# Designing a minibinder against a DUF559 protein

The target was a DUF559 domain-containing protein from Pasteurellaceae, and the sequence used may represent just one domain of it.

Target sequence: MRNQNKQLAQYATELRRNMTDAEYALWYHLRNKNFCGIRFNRQVIIGRYIVDFCCRRLKLIIELDGIQHIEQARYDLERTKYLNNKGYKVIRFWNDEVLTKIDNVLEEIYIEIEQLSPLSLRQLPP

The starting minibinder, 63 residues long: MSERAEKGIEDLVKAIEIAQSLGNSSAKRALKYVLSVPTGEDVADAMEKVLKENPELKEKLNQ

Modelled complex:
Amino acid sequence: MRNQNKQLAQYATELRRNMTDAEYALWYHLRNKNFCGIRFNRQVIIGRYIVDFCCRRLKLIIELDGIQHIEQARYDLERTKYLNNKGYKVIRFWNDEVLTKIDNVLEEIYIEIEQLSPLSLRQLPP
Amino acid sequence: MSERAEKGIEDLVKAIEIAQSLGNSSAKRALKYVLSVPTGEDVADAMEKVLKENPELKEKLNQ
């Protein structure tokens, strides 16, 4: 049974406490405004969904995914449609891309930030 | 949802598994972008393109 705001908040708190290796690897680079001076937060509630990483100012969402099943694919499409309708750009990476090709992941994120932001926010990653 | 959209989603899931088993990172990345489109009809269009560009993937998908 799908629960309302109270259960989403509890679930988001549990997700923030339990970080996968891929989540940690990316968060290490995004935390504390370390990437392009942009503030990202983890496990952010947007409507009925909890998203992996979010910059609310730029309306950019980053999702990390494992292997997909047919039910998961439909959920992901519905989720993306909902978030796009809220004005968010969603980009997705495989967990193994983050763990083995982090520089490529950061480059793609940088490109998205550049496209979404005024010139004054444009900084090269460290 | 249309039959075309449904097939597109089913093909996407199978193609991801095949691309992972083949170690084809380029195909896996292309398929991840397919998951970022908003509708099953857009998935079917995108899958058509990915499979055309990845004939090994298309061959295994049809087995």

The site on the target included a helical stretch carrying Ile70, Arg74, Leu77 and Asn84, a strand carrying Arg92, Phe93 and Trp94, and the acidic residues Asp65, Asp96, Glu97 and Glu108. The binder met it mainly through its first two helices. Every structure and every effect on binding described here was predicted by computer, not measured.

Each design made one or more swaps in the template, meaning the best binder up to that point, and was compared with it. Residues cited with numbers up to 63 belong to the binder, and those with higher numbers to the target.

1. As a result of Q20E, predicted affinity toward the target was neither gained nor lost. Gln20, in the binder's first helix, only grazed the target's Ile67, and glutamate found no lasting partner. The position seemed too peripheral for the added charge to matter, and the starting design remained the template.

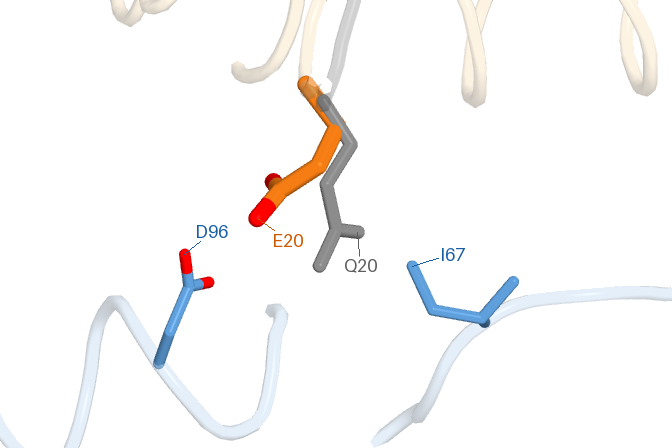
Q20E near the target's Ile67 and Asp96, with the old side chain in gray, the new one in orange and target residues in blue. Here and below, any dashes link polar atoms that lie close in one sampled model; only those that persist from model to model count as bonds in the text.

2. I16N was predicted to impair binding. The binder's Ile16, also in the first helix, rested against the target's Gln68 and Trp94. With asparagine, the binder could not be placed reliably, so the new contacts were unknown. A polar amide was plausibly a poor substitute for hydrocarbon beside a tryptophan ring, and Ile16 stayed.

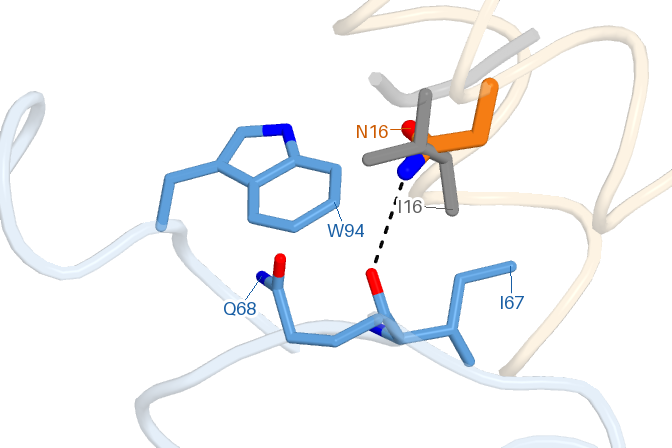
I16N beside the target's Ile67, Gln68 and Trp94.

3. Introduced into the binder, E10A left the computed affinity about the same. Glu10 in the first helix lay against the target's Ile70, which the shorter alanine hardly reached. That contact apparently contributed little, but with nothing gained the swap was not kept.

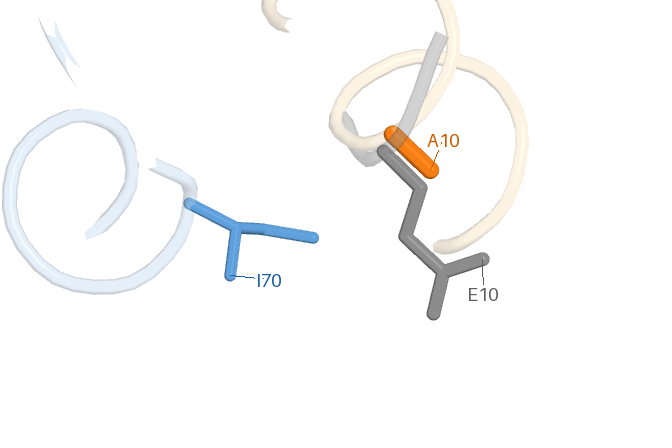
E10A next to the target's Ile70.

4. The modelled affinity conferred by K32W trailed that of the template. Lys32, in the binder's second helix, lay along the target's Arg92, Phe93 and Trp94 and formed a salt bridge, a pairing of opposite charges, with Asp65. The tryptophan version had no dependable placement. Lost charge, added bulk or both may have been responsible, and the lysine stayed.

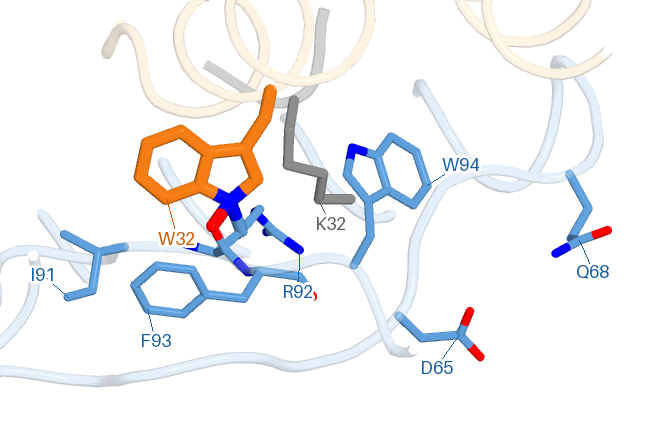
K32W among the target's Asp65, Arg92, Phe93 and Trp94.

5. With E6W, predicted affinity fell. Glu6, early in the binder's first helix, made only glancing contact with the target's Arg74, and tryptophan left the arrangement of the complex uncertain. An acid may have suited the nearby positive charge even without close contact. The template kept Glu6.

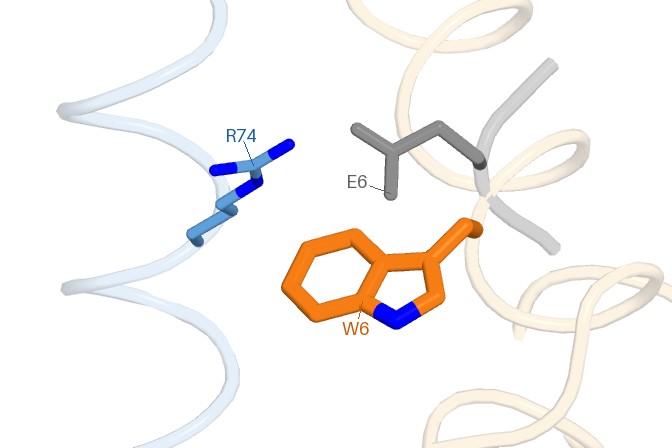
E6W near the target's Arg74.

6. Y33K was predicted to improve binding. Tyr33, in the second helix, had formed a hydrogen bond with the target's Glu108, and lysine replaced it with a salt bridge. The binder's Ser36 also gained a hydrogen bond to the backbone of the target's Val90. A positive charge likely suited this acidic spot better than a neutral hydroxyl, and this design became the template.

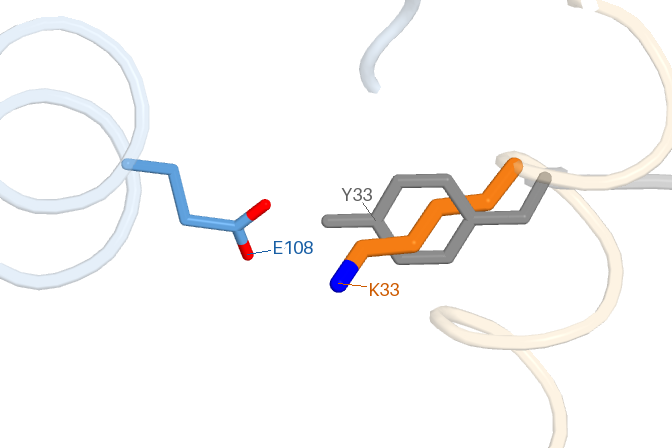
Y33K beside the target's Glu108.

7. Placed in the new template, G8A gave a higher computed affinity. Neither residue at this first-helix position held a contact with the target. Elsewhere, the binder's Ile9 picked up a contact with the target's Arg74, also seen in the starting design, while Ser36 lost its hydrogen bond to Val90. These changes did not clearly explain the gain, but alanine favors helices more than glycine does and may have steadied this one. G8A was carried forward with Y33K.

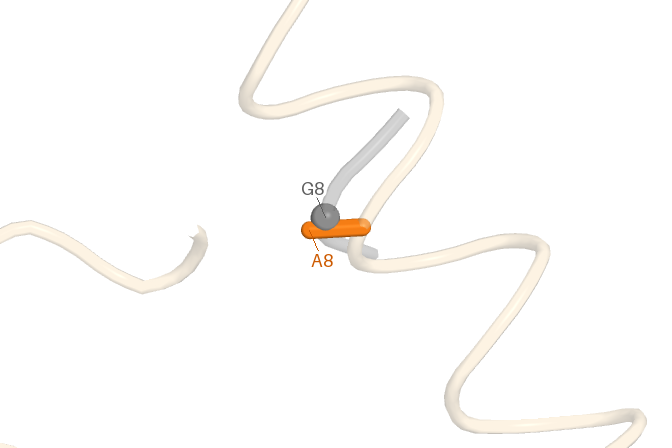
G8A, with no target residue close enough to be drawn.

8. The predicted affinity with R29Y fell far short of the template's. From the second helix, the binder's Arg29 formed salt bridges with the target's Glu97 and Glu108, leaned on Phe93 and hydrogen-bonded to the backbone of Arg92. Tyrosine merely brushed Trp94, Glu97 and Glu108. A neutral ring apparently could not replace that network, so Arg29 stayed.

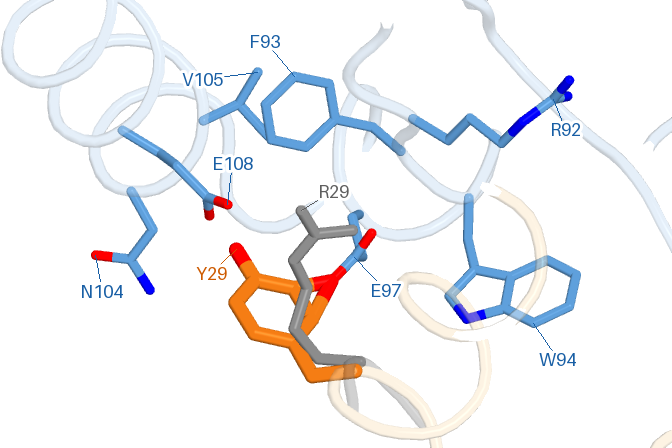
R29Y among the target's Arg92, Phe93, Trp94, Glu97 and Glu108.

9. As a result of K33Y, a great deal of modelled affinity was lost. Restoring the original tyrosine removed the salt bridge to the target's Glu108, and this time the ring made no stable contact. The binder's Ile9 also lost touch with the target's Arg74. The reversal supported the case for a positive charge here, and Lys33 was retained.

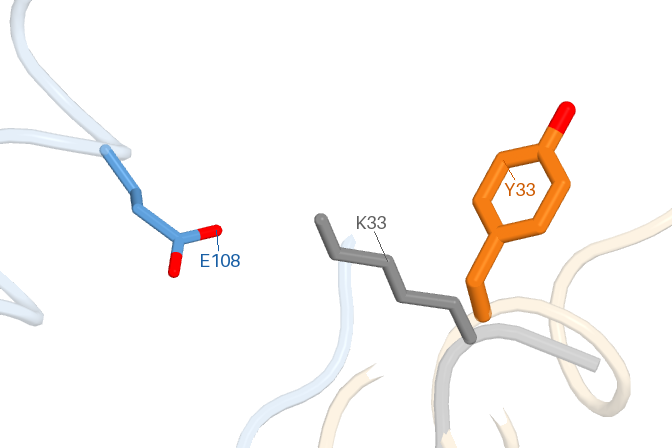
K33Y next to the target's Glu108.

10. R29W was predicted to impair binding severely. Tryptophan settled against the target's Phe93, Glu97, Asn104 and Val105, with a backbone hydrogen bond to Glu97. However, the arginine's salt bridges were gone, as was a hydrogen bond from the binder's Ser25 to the target's Lys101. Both aromatic swaps at position 29 had fared badly, suggesting that packing could not make up for charge there. The template was unchanged.

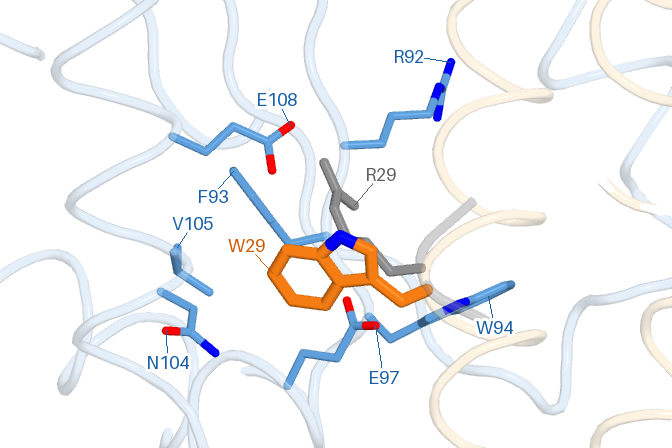
R29W among the target's Phe93, Glu97, Asn104, Val105 and Glu108.

11. Introduced together, K32R/T39S gave an improved computed affinity. The binder's Lys32 had paired with the target's Asp65. Arginine paired with Glu97 and Glu108 instead, stayed against Arg92, Phe93 and Trp94, and hydrogen-bonded to the Arg92 backbone. It thus took over much of the role of the binder's Arg29, which lost that backbone bond, its Phe93 contact and its Glu97 salt bridge. In the loop after the second helix, Ser39 kept threonine's backbone hydrogen bond to the target's Asn84, lost the side-chain one, and nestled against Lys81 and Asn84. The binder's Leu35 also gained contact with Trp94. Arginine's broad charged tip can serve several partners at once, which may have helped, but neither swap was tested alone. Both entered the template.

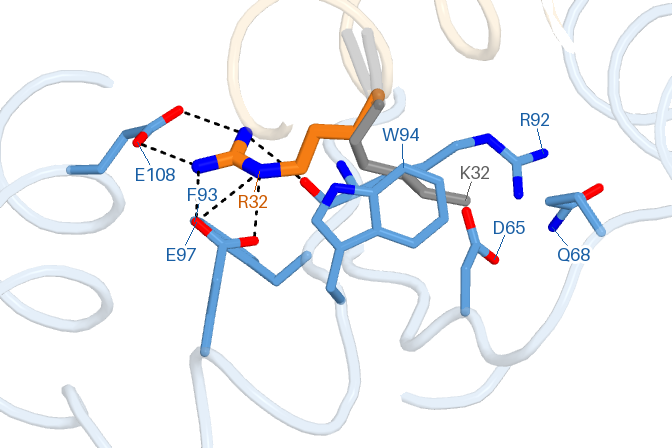
K32R among the target's Asp65, Arg92, Phe93, Trp94, Glu97 and Glu108.

12. The predicted affinity conferred by K28L roughly equalled that of the template. Lys28, in the second helix, lay against the target's Trp94 and formed a salt bridge with Asp96. Leucine gave up both but preserved the backbone hydrogen bond to Trp94. That salt bridge seemed dispensable, perhaps because water competed for the charges. The swap was not adopted.

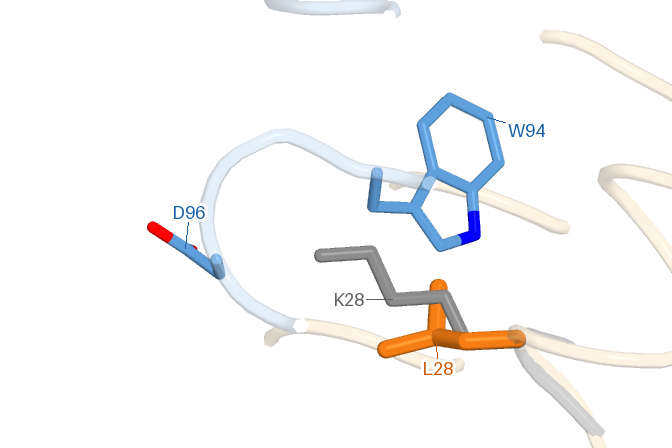
K28L beside the target's Trp94 and Asp96.

13. With I9Y/R32W, modelled affinity dropped sharply. In the first helix, Ile9 had spanned the target's Ile70, Arg74 and Leu77, whereas tyrosine held only Leu77. Trp32 lay against the target's Asp65, Ile70 and Trp94, without arginine's salt bridges or hydrogen bond. The whole binder shifted: its Val13 left the target's His69 and Ile70, its Glu6 switched from Arg74 to Lys81, and its Glu10 paired with Arg74. The larger rings may not have fitted the original arrangement, though the loss could not be assigned to either alone. Neither was kept.

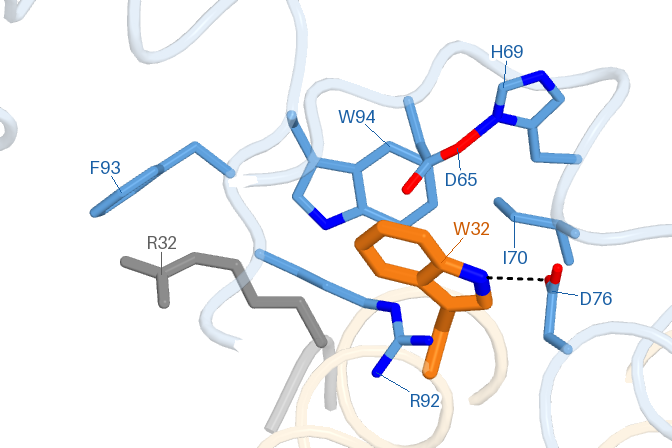
R32W with the target's Asp65, Ile70, Arg92, Phe93 and Trp94.

14. L35V was predicted to weaken binding greatly. Leu35, late in the second helix, reached the target's Gln68, Ala73 and Trp94 and made backbone hydrogen bonds to Thr80 and Arg92. Valine touched Asp76 and Arg92 instead, without those bonds. Being shorter and branched next to the backbone, it probably filled the space poorly and suited the helix less well. Leu35 stayed.

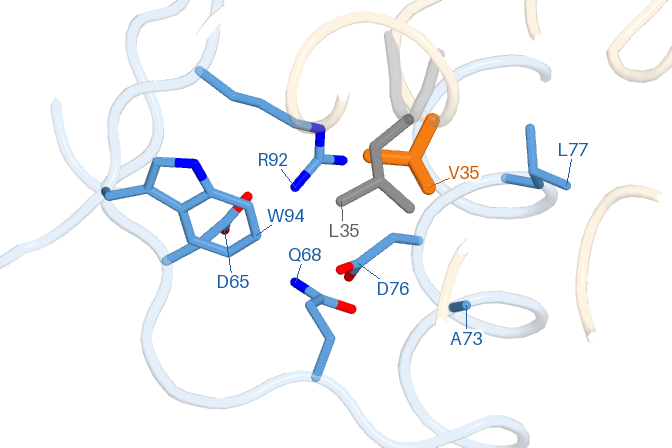
L35V among the target's Gln68, Ala73, Asp76, Arg92 and Trp94.

15. Introduced into the binder's loop, P38I left the computed affinity badly compromised. Pro38 only skimmed the target's Asn84, and isoleucine held no contact. Its neighbor Ser39, however, lost its contact with the target's Lys81 and its backbone hydrogen bond to Asn84. Proline's rigid ring may have served to position the loop, and it was retained.

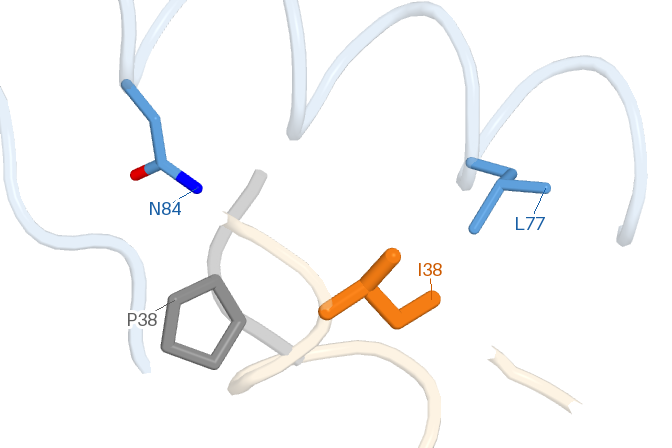
P38I near the target's Leu77 and Asn84.

16. The affinity expected from I16M lagged behind the template's. Methionine met the same target residues as isoleucine, Gln68 and Trp94, so the contacts did not explain the decline. Taken with the asparagine result, it hinted that this first-helix position depended on isoleucine's compact shape as well as its hydrophobicity. The swap was dropped.

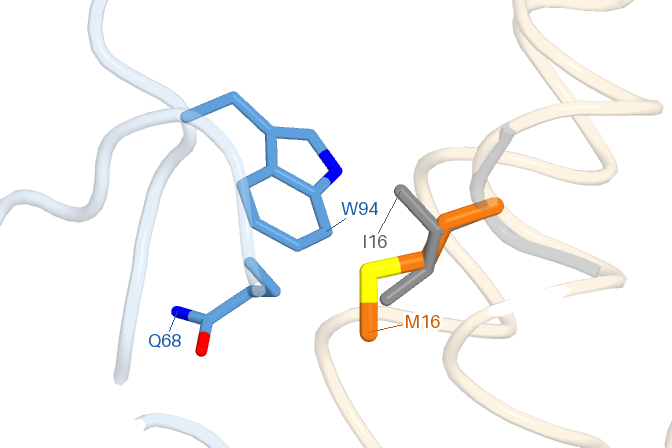
I16M beside the target's Gln68 and Trp94.

17. As a result of P38S, predicted affinity was reduced. Like proline, serine scarcely reached the target's Asn84, but the binder's Ser39 no longer rested against that residue. A small polar replacement and a larger hydrophobic one had now both disturbed Ser39, consistent with proline shaping the loop. Pro38 stayed.

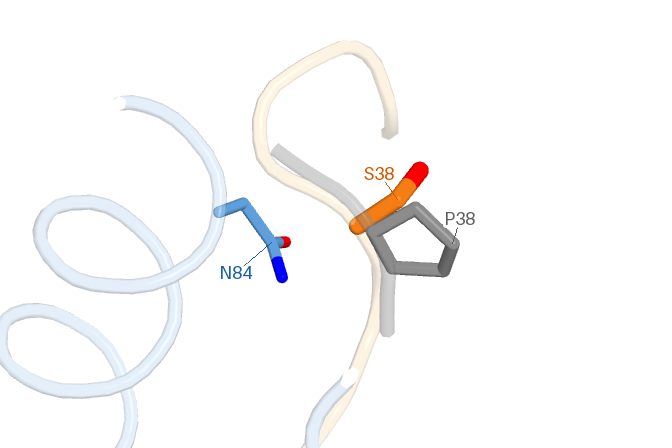
P38S near the target's Asn84.

The best binder overall was design 11, which carried G8A/K32R/Y33K/T39S. It was predicted to bind far better than the starting design, and its interface was modelled with confidence.

Final sequence: MSERAEKAIEDLVKAIEIAQSLGNSSAKRALRKVLSVPSGEDVADAMEKVLKENPELKEKLNQ

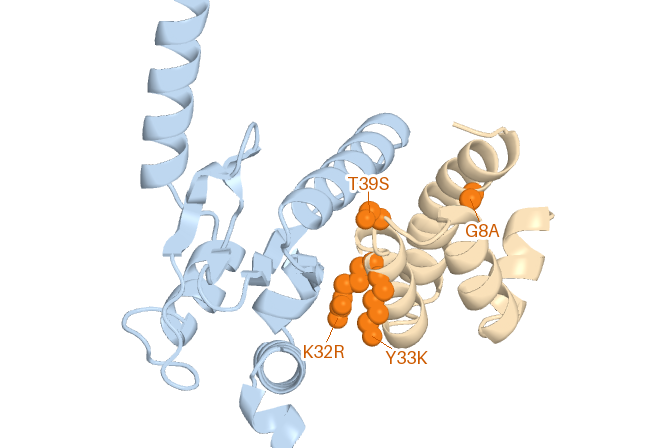
The final complex, with the target in pale blue, the binder in pale orange and the side chains changed by G8A/K32R/Y33K/T39S as orange spheres.

Against this target, the predictions favored long, positively charged side chains on the binder's second helix, near the target's Glu97 and Glu108. Arginine beat both aromatics at position 29, lysine beat tyrosine at 33, and arginine at 32 helped in combination with Ser39. In the final complex, Arg32 held the salt bridges to those acids, while Arg29 sat near the like-charged Lys101 of the target. Positions 29 and 33 were not retested in that setting.

The predictions also favored well-fitted aliphatic side chains, Ile16 and Leu35, against the target's Gln68 and Trp94. The binder's Ile9, Val13 and Val43 covered the patch around Ile70 and Leu77, though none was swapped alone. Around these contacts, the preferences were for glutamate at 6 opposite the target's Arg74, alanine at 8 and proline at 38, while positions 10 and 28 tolerated the swaps tried. The changes to avoid were aromatic rings at 6, 29, 32 or 33, asparagine or methionine at 16, a shorter branched residue such as valine at 35, and loss of the loop's proline.